# Reading a minibinder interface on a DUF982 protein

A methionine sits on a loop between helices in the DUF982 domain-containing protein from Paracoccus litorisediminis, our target. A leucine and a proline follow it, and the flanking helices mix small side chains with charged ones.

Target sequence: MIEISWGKPLTLVVTESGDTQKISTIEQAKYWLRKRWPVVDDARQRALAAVESAMECMLPVQVARKAFENAAQSAGFRTADLA

Starting minibinder, 94 residues: SSDDVEEALRLIDELYRIAQQERIDLDEVKRVIIEIKERAKNLSVRQLVRVIKKVADAMQEIVEEEDFDDKALEAFMYLFALLYYAYKRKKRSQ

In silico complex, binder last:
Amino acid sequence: MIEISWGKPLTLVVTESGDTQKISTIEQAKYWLRKRWPVVDDARQRALAAVESAMECMLPVQVARKAFENAAQSAGFRTADLA
Amino acid sequence: SSDDVEEALRLIDELYRIAQQERIDLDEVKRVIIEIKERAKNLSVRQLVRVIKKVADAMQEIVEEEDFDDKALEAFMYLFALLYYAYKRKKRSQ
């Protein structure tokens, strides 16, 4: 099964020691939002709507990526850009 | 109804113009979103998809701007989630 890449991966810093998790696909983002999210807030819910709708081709993947990035910031994650 | 879908589409254009202003009037944003929400209640699943895709197009344009205003995108993300979940509920009931 081929997952939907959203272009440039988003890297989350998931531990104080600097361990990272690279999020490259809409499916990975949905998994994190549903199963590995440390808060329940409005930004999380908006990101879920964005990633789910992108899977239905109703929202561009770059917009879903931005929504996920905003939710990660709201949840207290640090993020790093990768080229 | 066809009147409701056309008015919802016009209101999204209005919201985009408000969001492009140098200083975004957040009270006006709220009023426009509320009216879109009320009009959306009267839409078929197909009509709601049209409205959702117009919101998504506006969001893409905002994200592509070099110096986009986060408040503008935030308003559209809020509207999009509202409409998307309304769409999911309507689709489930059909």

Every effect described here reflects how a prediction model judges the interface, so structures and outcomes are computed rather than measured.

That methionine is the target's Met58, and the binder faces the site with helices 3 and 4. Each step makes changes to the best binder so far, which I call the template.

## Step 1. Ile52Met/Ala56Tyr/Tyr84Met

The binder's Ile52 and Ala56 rest on target Met58 and Leu59, respectively. Its Tyr84 lies across target Ala49, Glu52, Ser53 and Glu56, hydrogen bonding to the last.

The variant ranks far worse than the starting design and cannot be placed reliably on the target. Crowding at the loop and loss of the ring at 84 are both plausible causes.

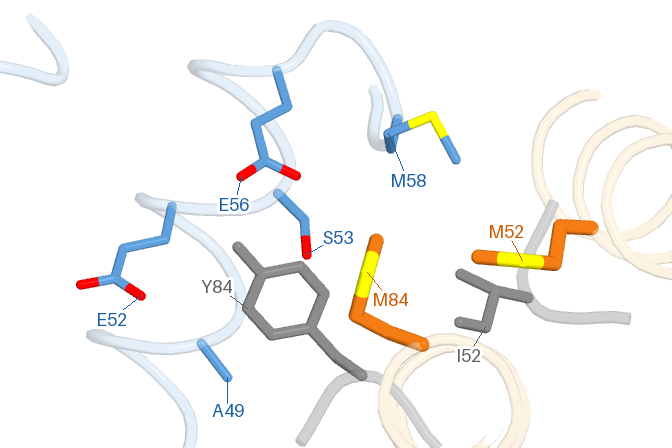
Tyr84Met and Ile52Met, with old side chains gray, new ones orange, and target residues, including Glu56 and Met58, blue. These views use one predicted model apiece and draw its polar contacts as dashes; the description keeps to bonds found in a majority of the models.

## Step 2. Ile52Arg/Ala56Arg/Phe80Leu

Arginines replace the same two loop contacts, and leucine replaces binder Phe80, which touches target Ser53 and Leu59.

Predicted affinity is lower. Arg52 makes a salt bridge to target Glu56, and Arg56 hydrogen bonds to the backbone of target Cys57. Binder Tyr84, however, loses its bond to Glu56, so the new pairing may displace a better one.

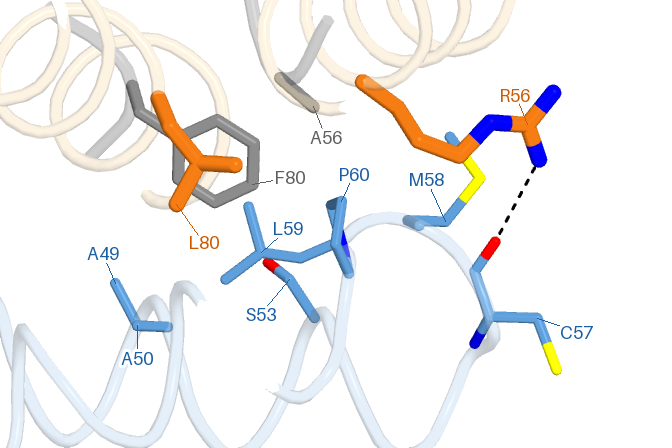
Phe80Leu and Ala56Arg near target Ser53, Cys57, Met58 and Leu59.

## Step 3. Ala56Trp/Val63Leu/Met77Tyr

Binder Ala56 meets target Leu59, and binder Met77 lies against target Lys66 and Ala67. The binder's Val63 grazes the target's own Val63 and Lys66.

This combination underperforms badly in silico, and no dependable binding mode emerges. All three side chains grow, which may hold the helices off the surface.

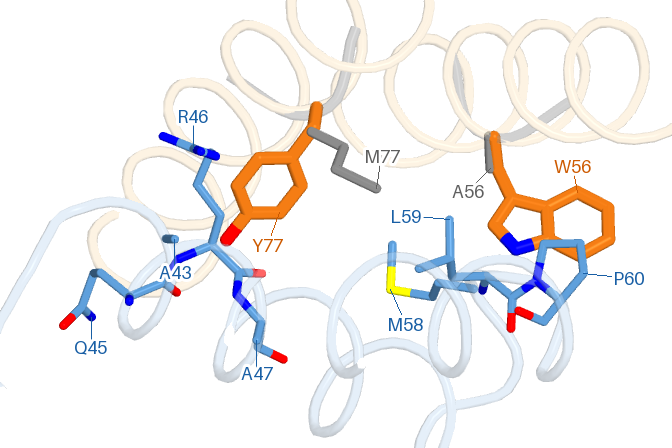
Met77Tyr and Ala56Trp, laid onto the template's pose, near target Arg46, Met58 and Leu59.

## Step 4. Val49Met/Met59Phe/Met77Ala

In the template, Val49 touches target Met58, Met59 covers target Leu59 and Val63, and Met77 reaches target Lys66 and Ala67.

The result ranks better, and all three changes enter the template. Phe59 keeps the same partners, Ala77 meets target Arg46, and Met49 has no stable contact. Binder Gln60 and Val63 now settle against target Val63. A smaller residue at 77 may allow a closer fit, though no change is tested alone.

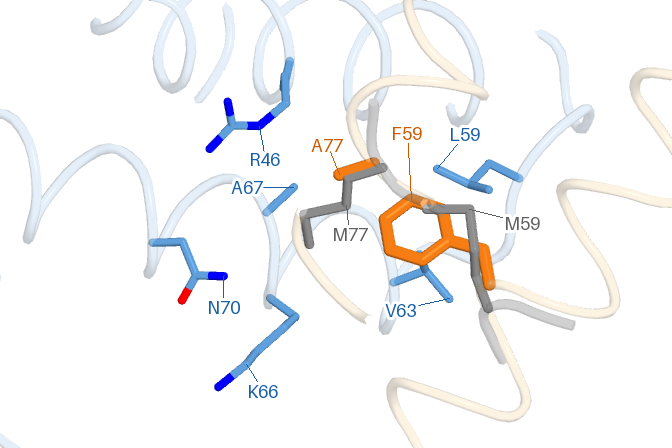
Met77Ala and Met59Phe among target Arg46, Leu59, Val63 and Lys66.

## Step 5. Ala56Thr/Tyr87Phe/Lys88Asp

Binder Ala56 now only brushes the target loop. Tyr87 leans on target Met58, and Lys88 forms a salt bridge with target Glu56.

Predicted affinity is much lower, with no trustworthy pose. Placing aspartate opposite a glutamate probably turns attraction into repulsion, although the branched threonine could also contribute.

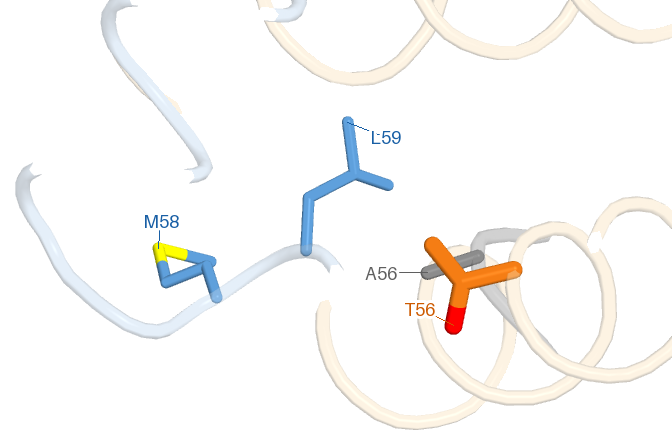
Ala56Thr beside target Met58 and Leu59.

## Step 6. Leu73Tyr/Tyr84Phe/Lys88Glu

Binder Leu73 contacts target Lys66, while Tyr84 and Lys88 both engage target Glu56.

The design ranks far below the template, and its docking is uncertain. Phenylalanine lacks the hydroxyl and glutamate reverses the charge, so I suspect the loss of the polar links to Glu56.

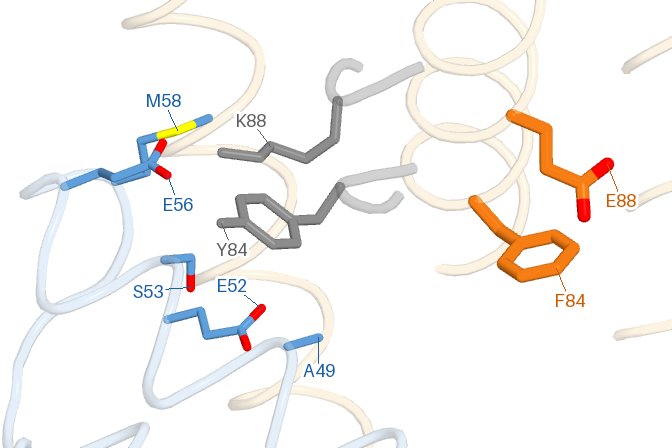
Tyr84Phe and Lys88Glu, superposed on the template's pose, near target Glu52, Glu56 and Met58.

## Step 7. Ile52Met/Gln60Phe/Ala77Gln

Binder Ile52 touches target Met58, Gln60 lies over target Pro60 and Val63, and Ala77 meets target Arg46.

In silico, the variant underperforms. Phe60 additionally reaches target Gln62 and Gln77 hydrogen bonds to target Arg46, but binder Tyr84 slips off Met58. The larger side chains may gain local contacts at the expense of overall fit.

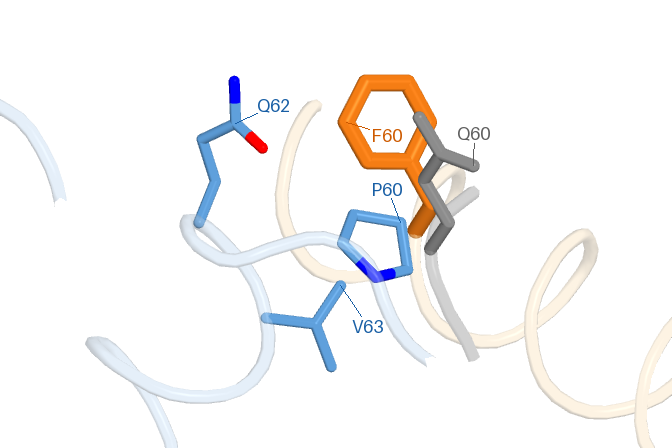
Gln60Phe against target Pro60, Gln62 and Val63.

## Step 8. Val63Met/Tyr84Gln/Tyr85Met

Binder Val63 sits against target Val63 and Lys66, and Tyr84 spans the target from Ala49 to Met58. Tyr85 hydrogen bonds to target Gln45 and the backbone of target Ala49.

The ranking is far worse, and the model finds no convincing complex. Flexible chains probably cannot replace the broad, rigid surface of these neighbouring rings.

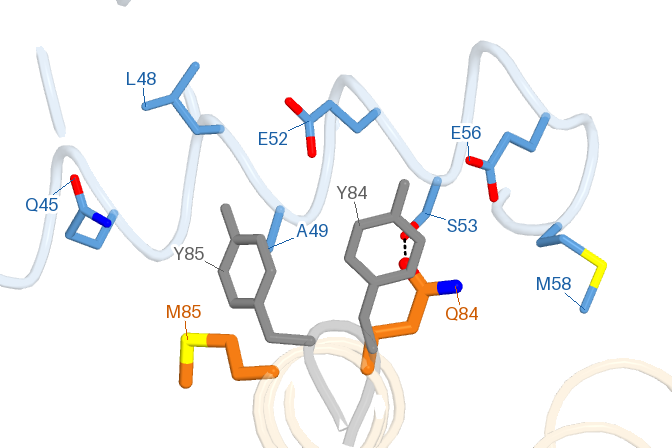
Tyr84Gln and Tyr85Met facing target Gln45, Ala49, Glu52 and Glu56.

## Step 9. Ile52Ser/Gln60Glu/Val63Ile

Along binder helix 3, Ile52 covers target Met58, Gln60 covers target Pro60 and Val63, and Val63 touches target Val63 and Lys66.

Predicted affinity falls sharply. Glu60 and Ile63 keep the existing partners, but Ser52 hardly reaches Met58, and binder Phe59 leaves target Leu59. Thinner hydrophobic cover over the loop is the likeliest cost.

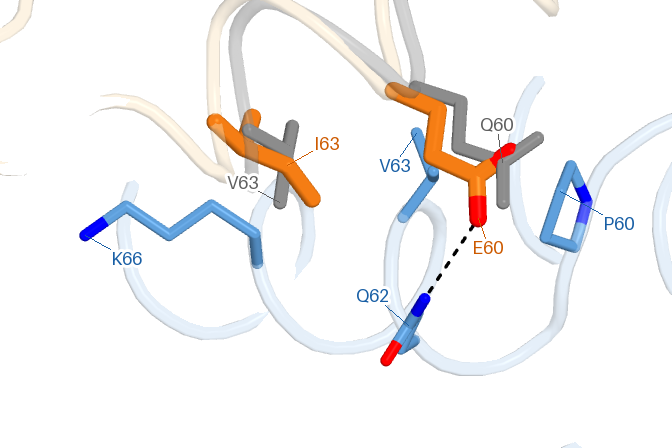
Val63Ile and Gln60Glu beside target Pro60, Val63 and Lys66.

## Step 10. Val63Leu/Glu74Gln/Tyr84Lys

Binder Val63 contacts target Val63 and Lys66, Glu74 skims target Arg46, and Tyr84 fills the patch around target Glu56.

This variant ranks much worse and has no reliable pose. Lysine might seem suited to the nearby glutamates, but charge apparently does not make up for the ring.

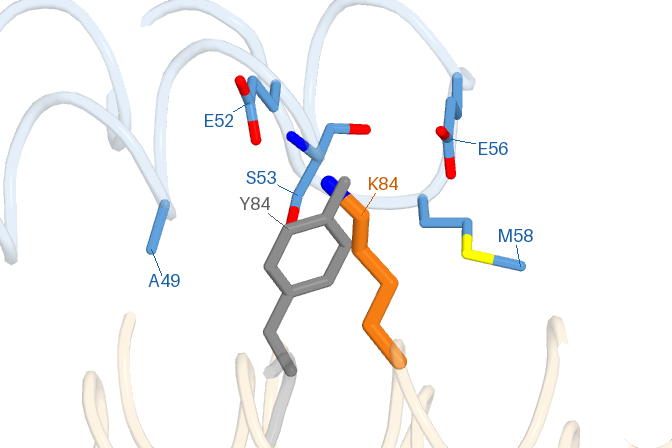
Tyr84Lys near target Glu52, Ser53, Glu56 and Met58.

## Step 11. Gln60Glu/Tyr78Asp/Ala81Phe

Binder Gln60 rests on target Pro60 and Val63. Ala81 contacts target Arg46, which Tyr78 only grazes.

The design underperforms by a wide margin in silico. Asp78 gains a salt bridge to Arg46, but Phe81 moves onto target Gln45 and Ala49, and binder Tyr85 loses its hydrogen bonds to them. The new ring may be crowding its neighbour.

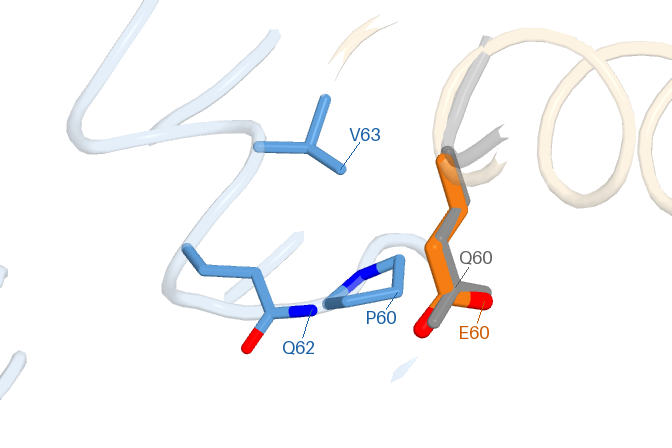
Gln60Glu with target Pro60, Gln62 and Val63.

## Step 12. Phe59Met/Leu73Phe/Tyr78Asp

Binder Phe59, on target Leu59 and Val63, reverts to methionine. Leu73 touches only target Lys66, and Tyr78 lies at the fringe of target Arg46.

Predicted affinity is higher, and this becomes the template. Met59 keeps target Val63, while Phe73 spreads over target Val63, Lys66 and Ala67. Asp78 forms a salt bridge with Arg46, and binder Asp70 now pairs with target Lys66 and Asn70. Broader packing and complementary charge may both contribute.

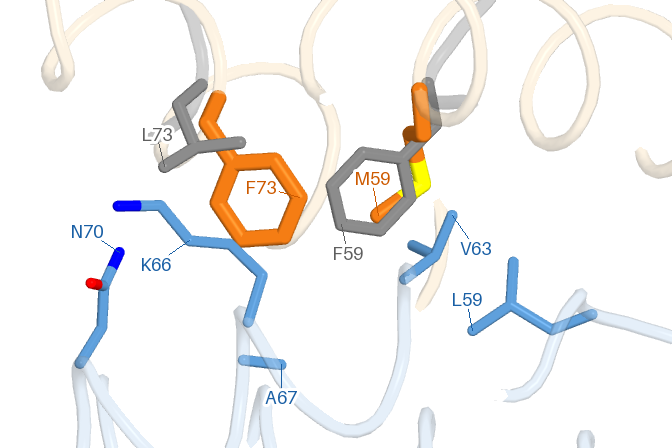
Leu73Phe and Phe59Met among target Leu59, Val63, Lys66 and Ala67.

## Step 13. Met49Arg/Ala56Gly/Tyr84Met

Binder Met49 has no lasting partner, Ala56 brushes the target loop, and Tyr84 stretches from target Ala49 to Met58.

The variant ranks far worse. Arg49 reaches Met58, but Met84 retains only that same methionine, giving up the target helix and the bond to Glu56. This again suggests that position 84 needs a broad side chain.

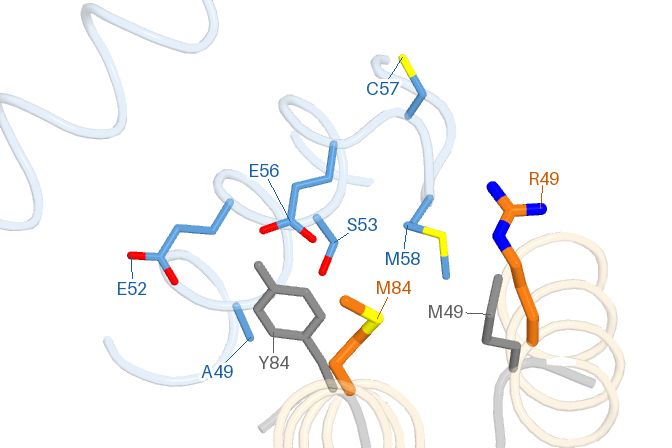
Tyr84Met and Met49Arg around target Glu52, Glu56 and Met58.

## Step 14. Gln60Glu/Val63Leu/Ala81Glu

Binder Gln60 touches target Pro60, Val63 meets target Val63 and Lys66, and Ala81 sits just within reach of target Gln45 and Ala49.

Predicted affinity is essentially unchanged, and the template stays. Glu60 and Leu63 keep the same partners, so they probably were not the main trouble in earlier steps. Glu81 contacts target Gln45, Arg46 and Ala49, a gain perhaps offset by binder Glu74 leaving Arg46.

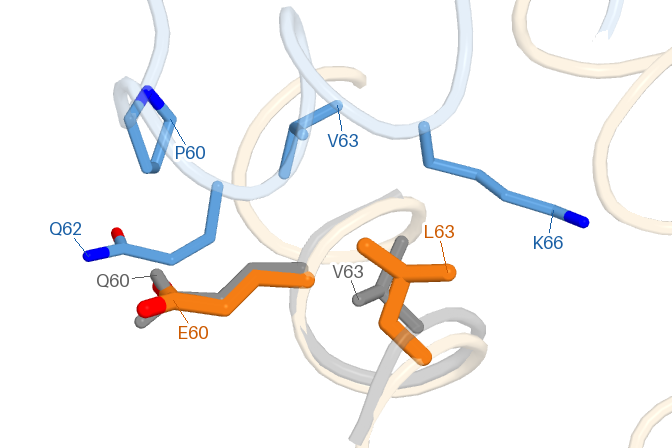
Val63Leu and Gln60Glu near target Pro60, Val63 and Lys66.

## Step 15. Ala56Gly/Phe73Tyr/Tyr85Ile

Binder Ala56 skims the target loop, and Phe73 covers target Val63, Lys66 and Ala67. Tyr85 now hydrogen bonds to target Glu52 and the Ala49 backbone.

The template far outperforms this variant in silico. Tyr73 holds only Lys66, binder Asp70 loses its polar partners, and Ile85 scarcely meets the target. The added hydroxyl may suit the nonpolar patch poorly, though the other changes could matter too.

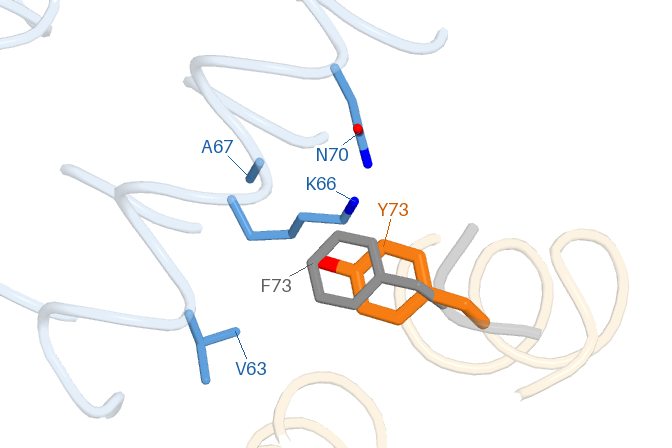
Phe73Tyr facing target Val63, Lys66, Ala67 and Asn70.

## Step 16. Asp78Leu/Tyr85Ile/Tyr87Lys

On binder helix 4, Asp78 pairs with target Arg46, Tyr85 bonds to target Ala49 and Glu52, and Tyr87 rests on target Met58.

Predicted affinity is far lower. None of the replacements holds a steady contact, and binder Lys88 loses target Glu56. Removing several supports together probably loosens the helix from the target.

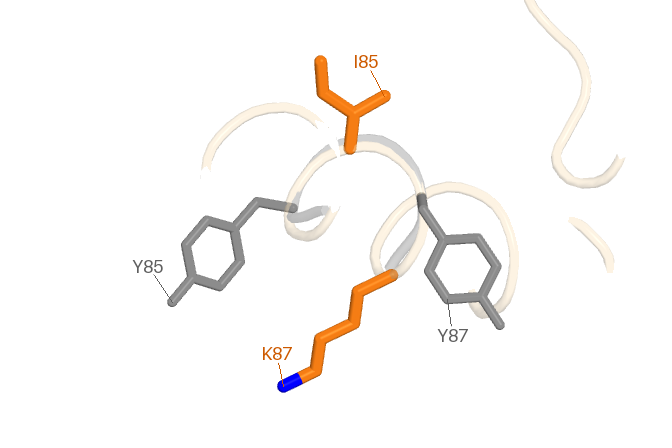
Tyr85Ile and Tyr87Lys, with the old binder laid onto the new pose and no target residue near enough to draw.

## Step 17. Asp78Thr/Tyr84Trp/Tyr85Asp

These changes replace binder Asp78, the partner of target Arg46, and both tyrosines lying over target Ala49 and Glu52.

The variant ranks about level with the template and is not carried forward. Thr78 and Asp85 make little or no contact, but Trp84 covers the whole Tyr84 footprint and hydrogen bonds to target Glu52, to which binder Lys88 also switches. An aromatic hydrogen-bond donor seems to suit position 84, and may compensate for the other losses.

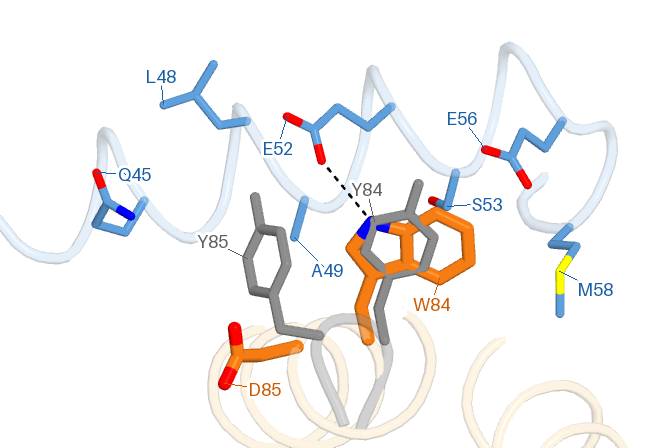
Tyr84Trp and Tyr85Asp over target Ala49, Glu52, Glu56 and Met58.

## Step 18. Ala56Glu/Phe73Asp/Ala77Leu

Binder Ala56 borders target Met58 and Leu59, Phe73 covers the patch around target Ala67, and Ala77 touches target Arg46.

The design ranks far worse, with no credible placement. Carboxylates facing nonpolar surfaces are probably costly to bury, and leucine adds bulk at 77.

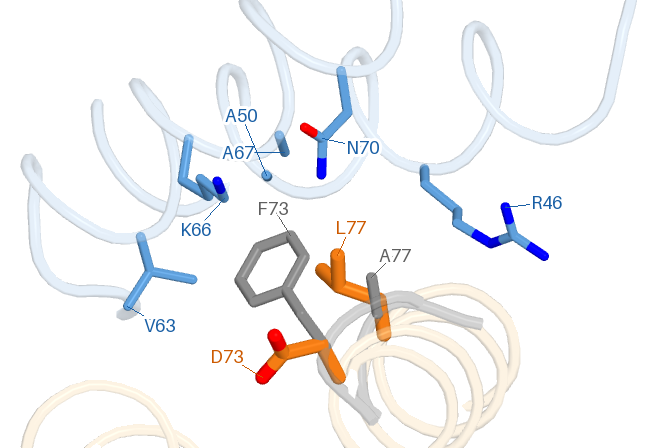
Phe73Asp and Ala77Leu near target Arg46, Val63, Lys66 and Ala67.

## Step 19. Phe73Asn/Tyr85Ile/Lys88Gln

Binder Phe73 lies on target Val63, Lys66 and Ala67, Tyr85 bonds to target Ala49 and Glu52, and Lys88 pairs with target Glu56.

The variant underperforms in silico. Asn73 hydrogen bonds to target Asn70, but the ring's packing is gone, binder Asp70 loses its partners, and Ile85 and Gln88 largely disengage. The new bond seems too little to repay those losses.

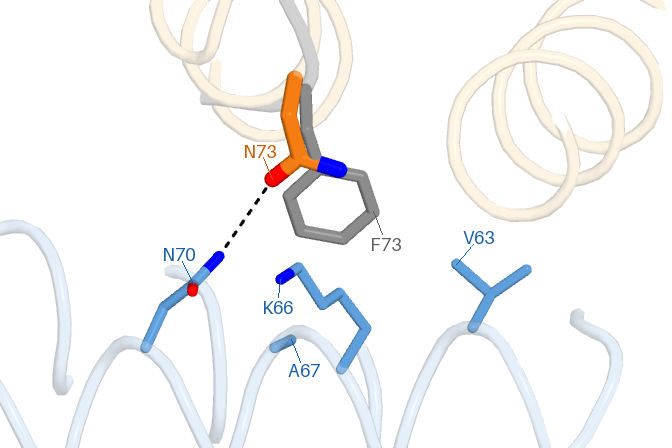
Phe73Asn beside target Val63, Lys66, Ala67 and Asn70.

## What this target wants

The best design is the template from step 12. It ranks better than the start and differs from it by Val49Met/Leu73Phe/Met77Ala/Tyr78Asp.

Final sequence: SSDDVEEALRLIDELYRIAQQERIDLDEVKRVIIEIKERAKNLSVRQLMRVIKKVADAMQEIVEEEDFDDKAFEAFADLFALLYYAYKRKKRSQ

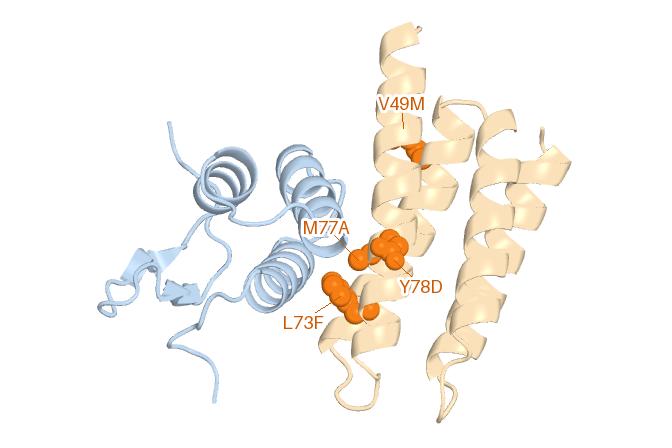
The final complex, with the target pale blue, the binder pale orange, and side chains that differ from the start as orange spheres.

Because the changes come in groups, preferences at single positions are inferences. The predictions favor an aromatic hydrogen-bond donor at binder position 84, tyrosine or perhaps tryptophan, with Lys88 beside it to meet target Glu52 or Glu56. They also favor hydrophobic cover for target Met58 and Leu59, supplied by binder Ile52, Phe80 and Tyr87.

Toward the other end of helix 4, they favor phenylalanine at 73 over target Val63 and Ala67, alanine at 77, and aspartates at 70 and 78 facing target Lys66 and Arg46. Binder Asp78 and Tyr85 can be given up at little predicted cost when Trp84 is present, and positions 60 and 63 tolerate conservative changes.

The predictions disfavor flexible chains at binder position 84, acids at 88, polar groups at 52 or 73, and a bulky ring at 81. Position 56 is best left as alanine, since every variant that changes it ranks worse.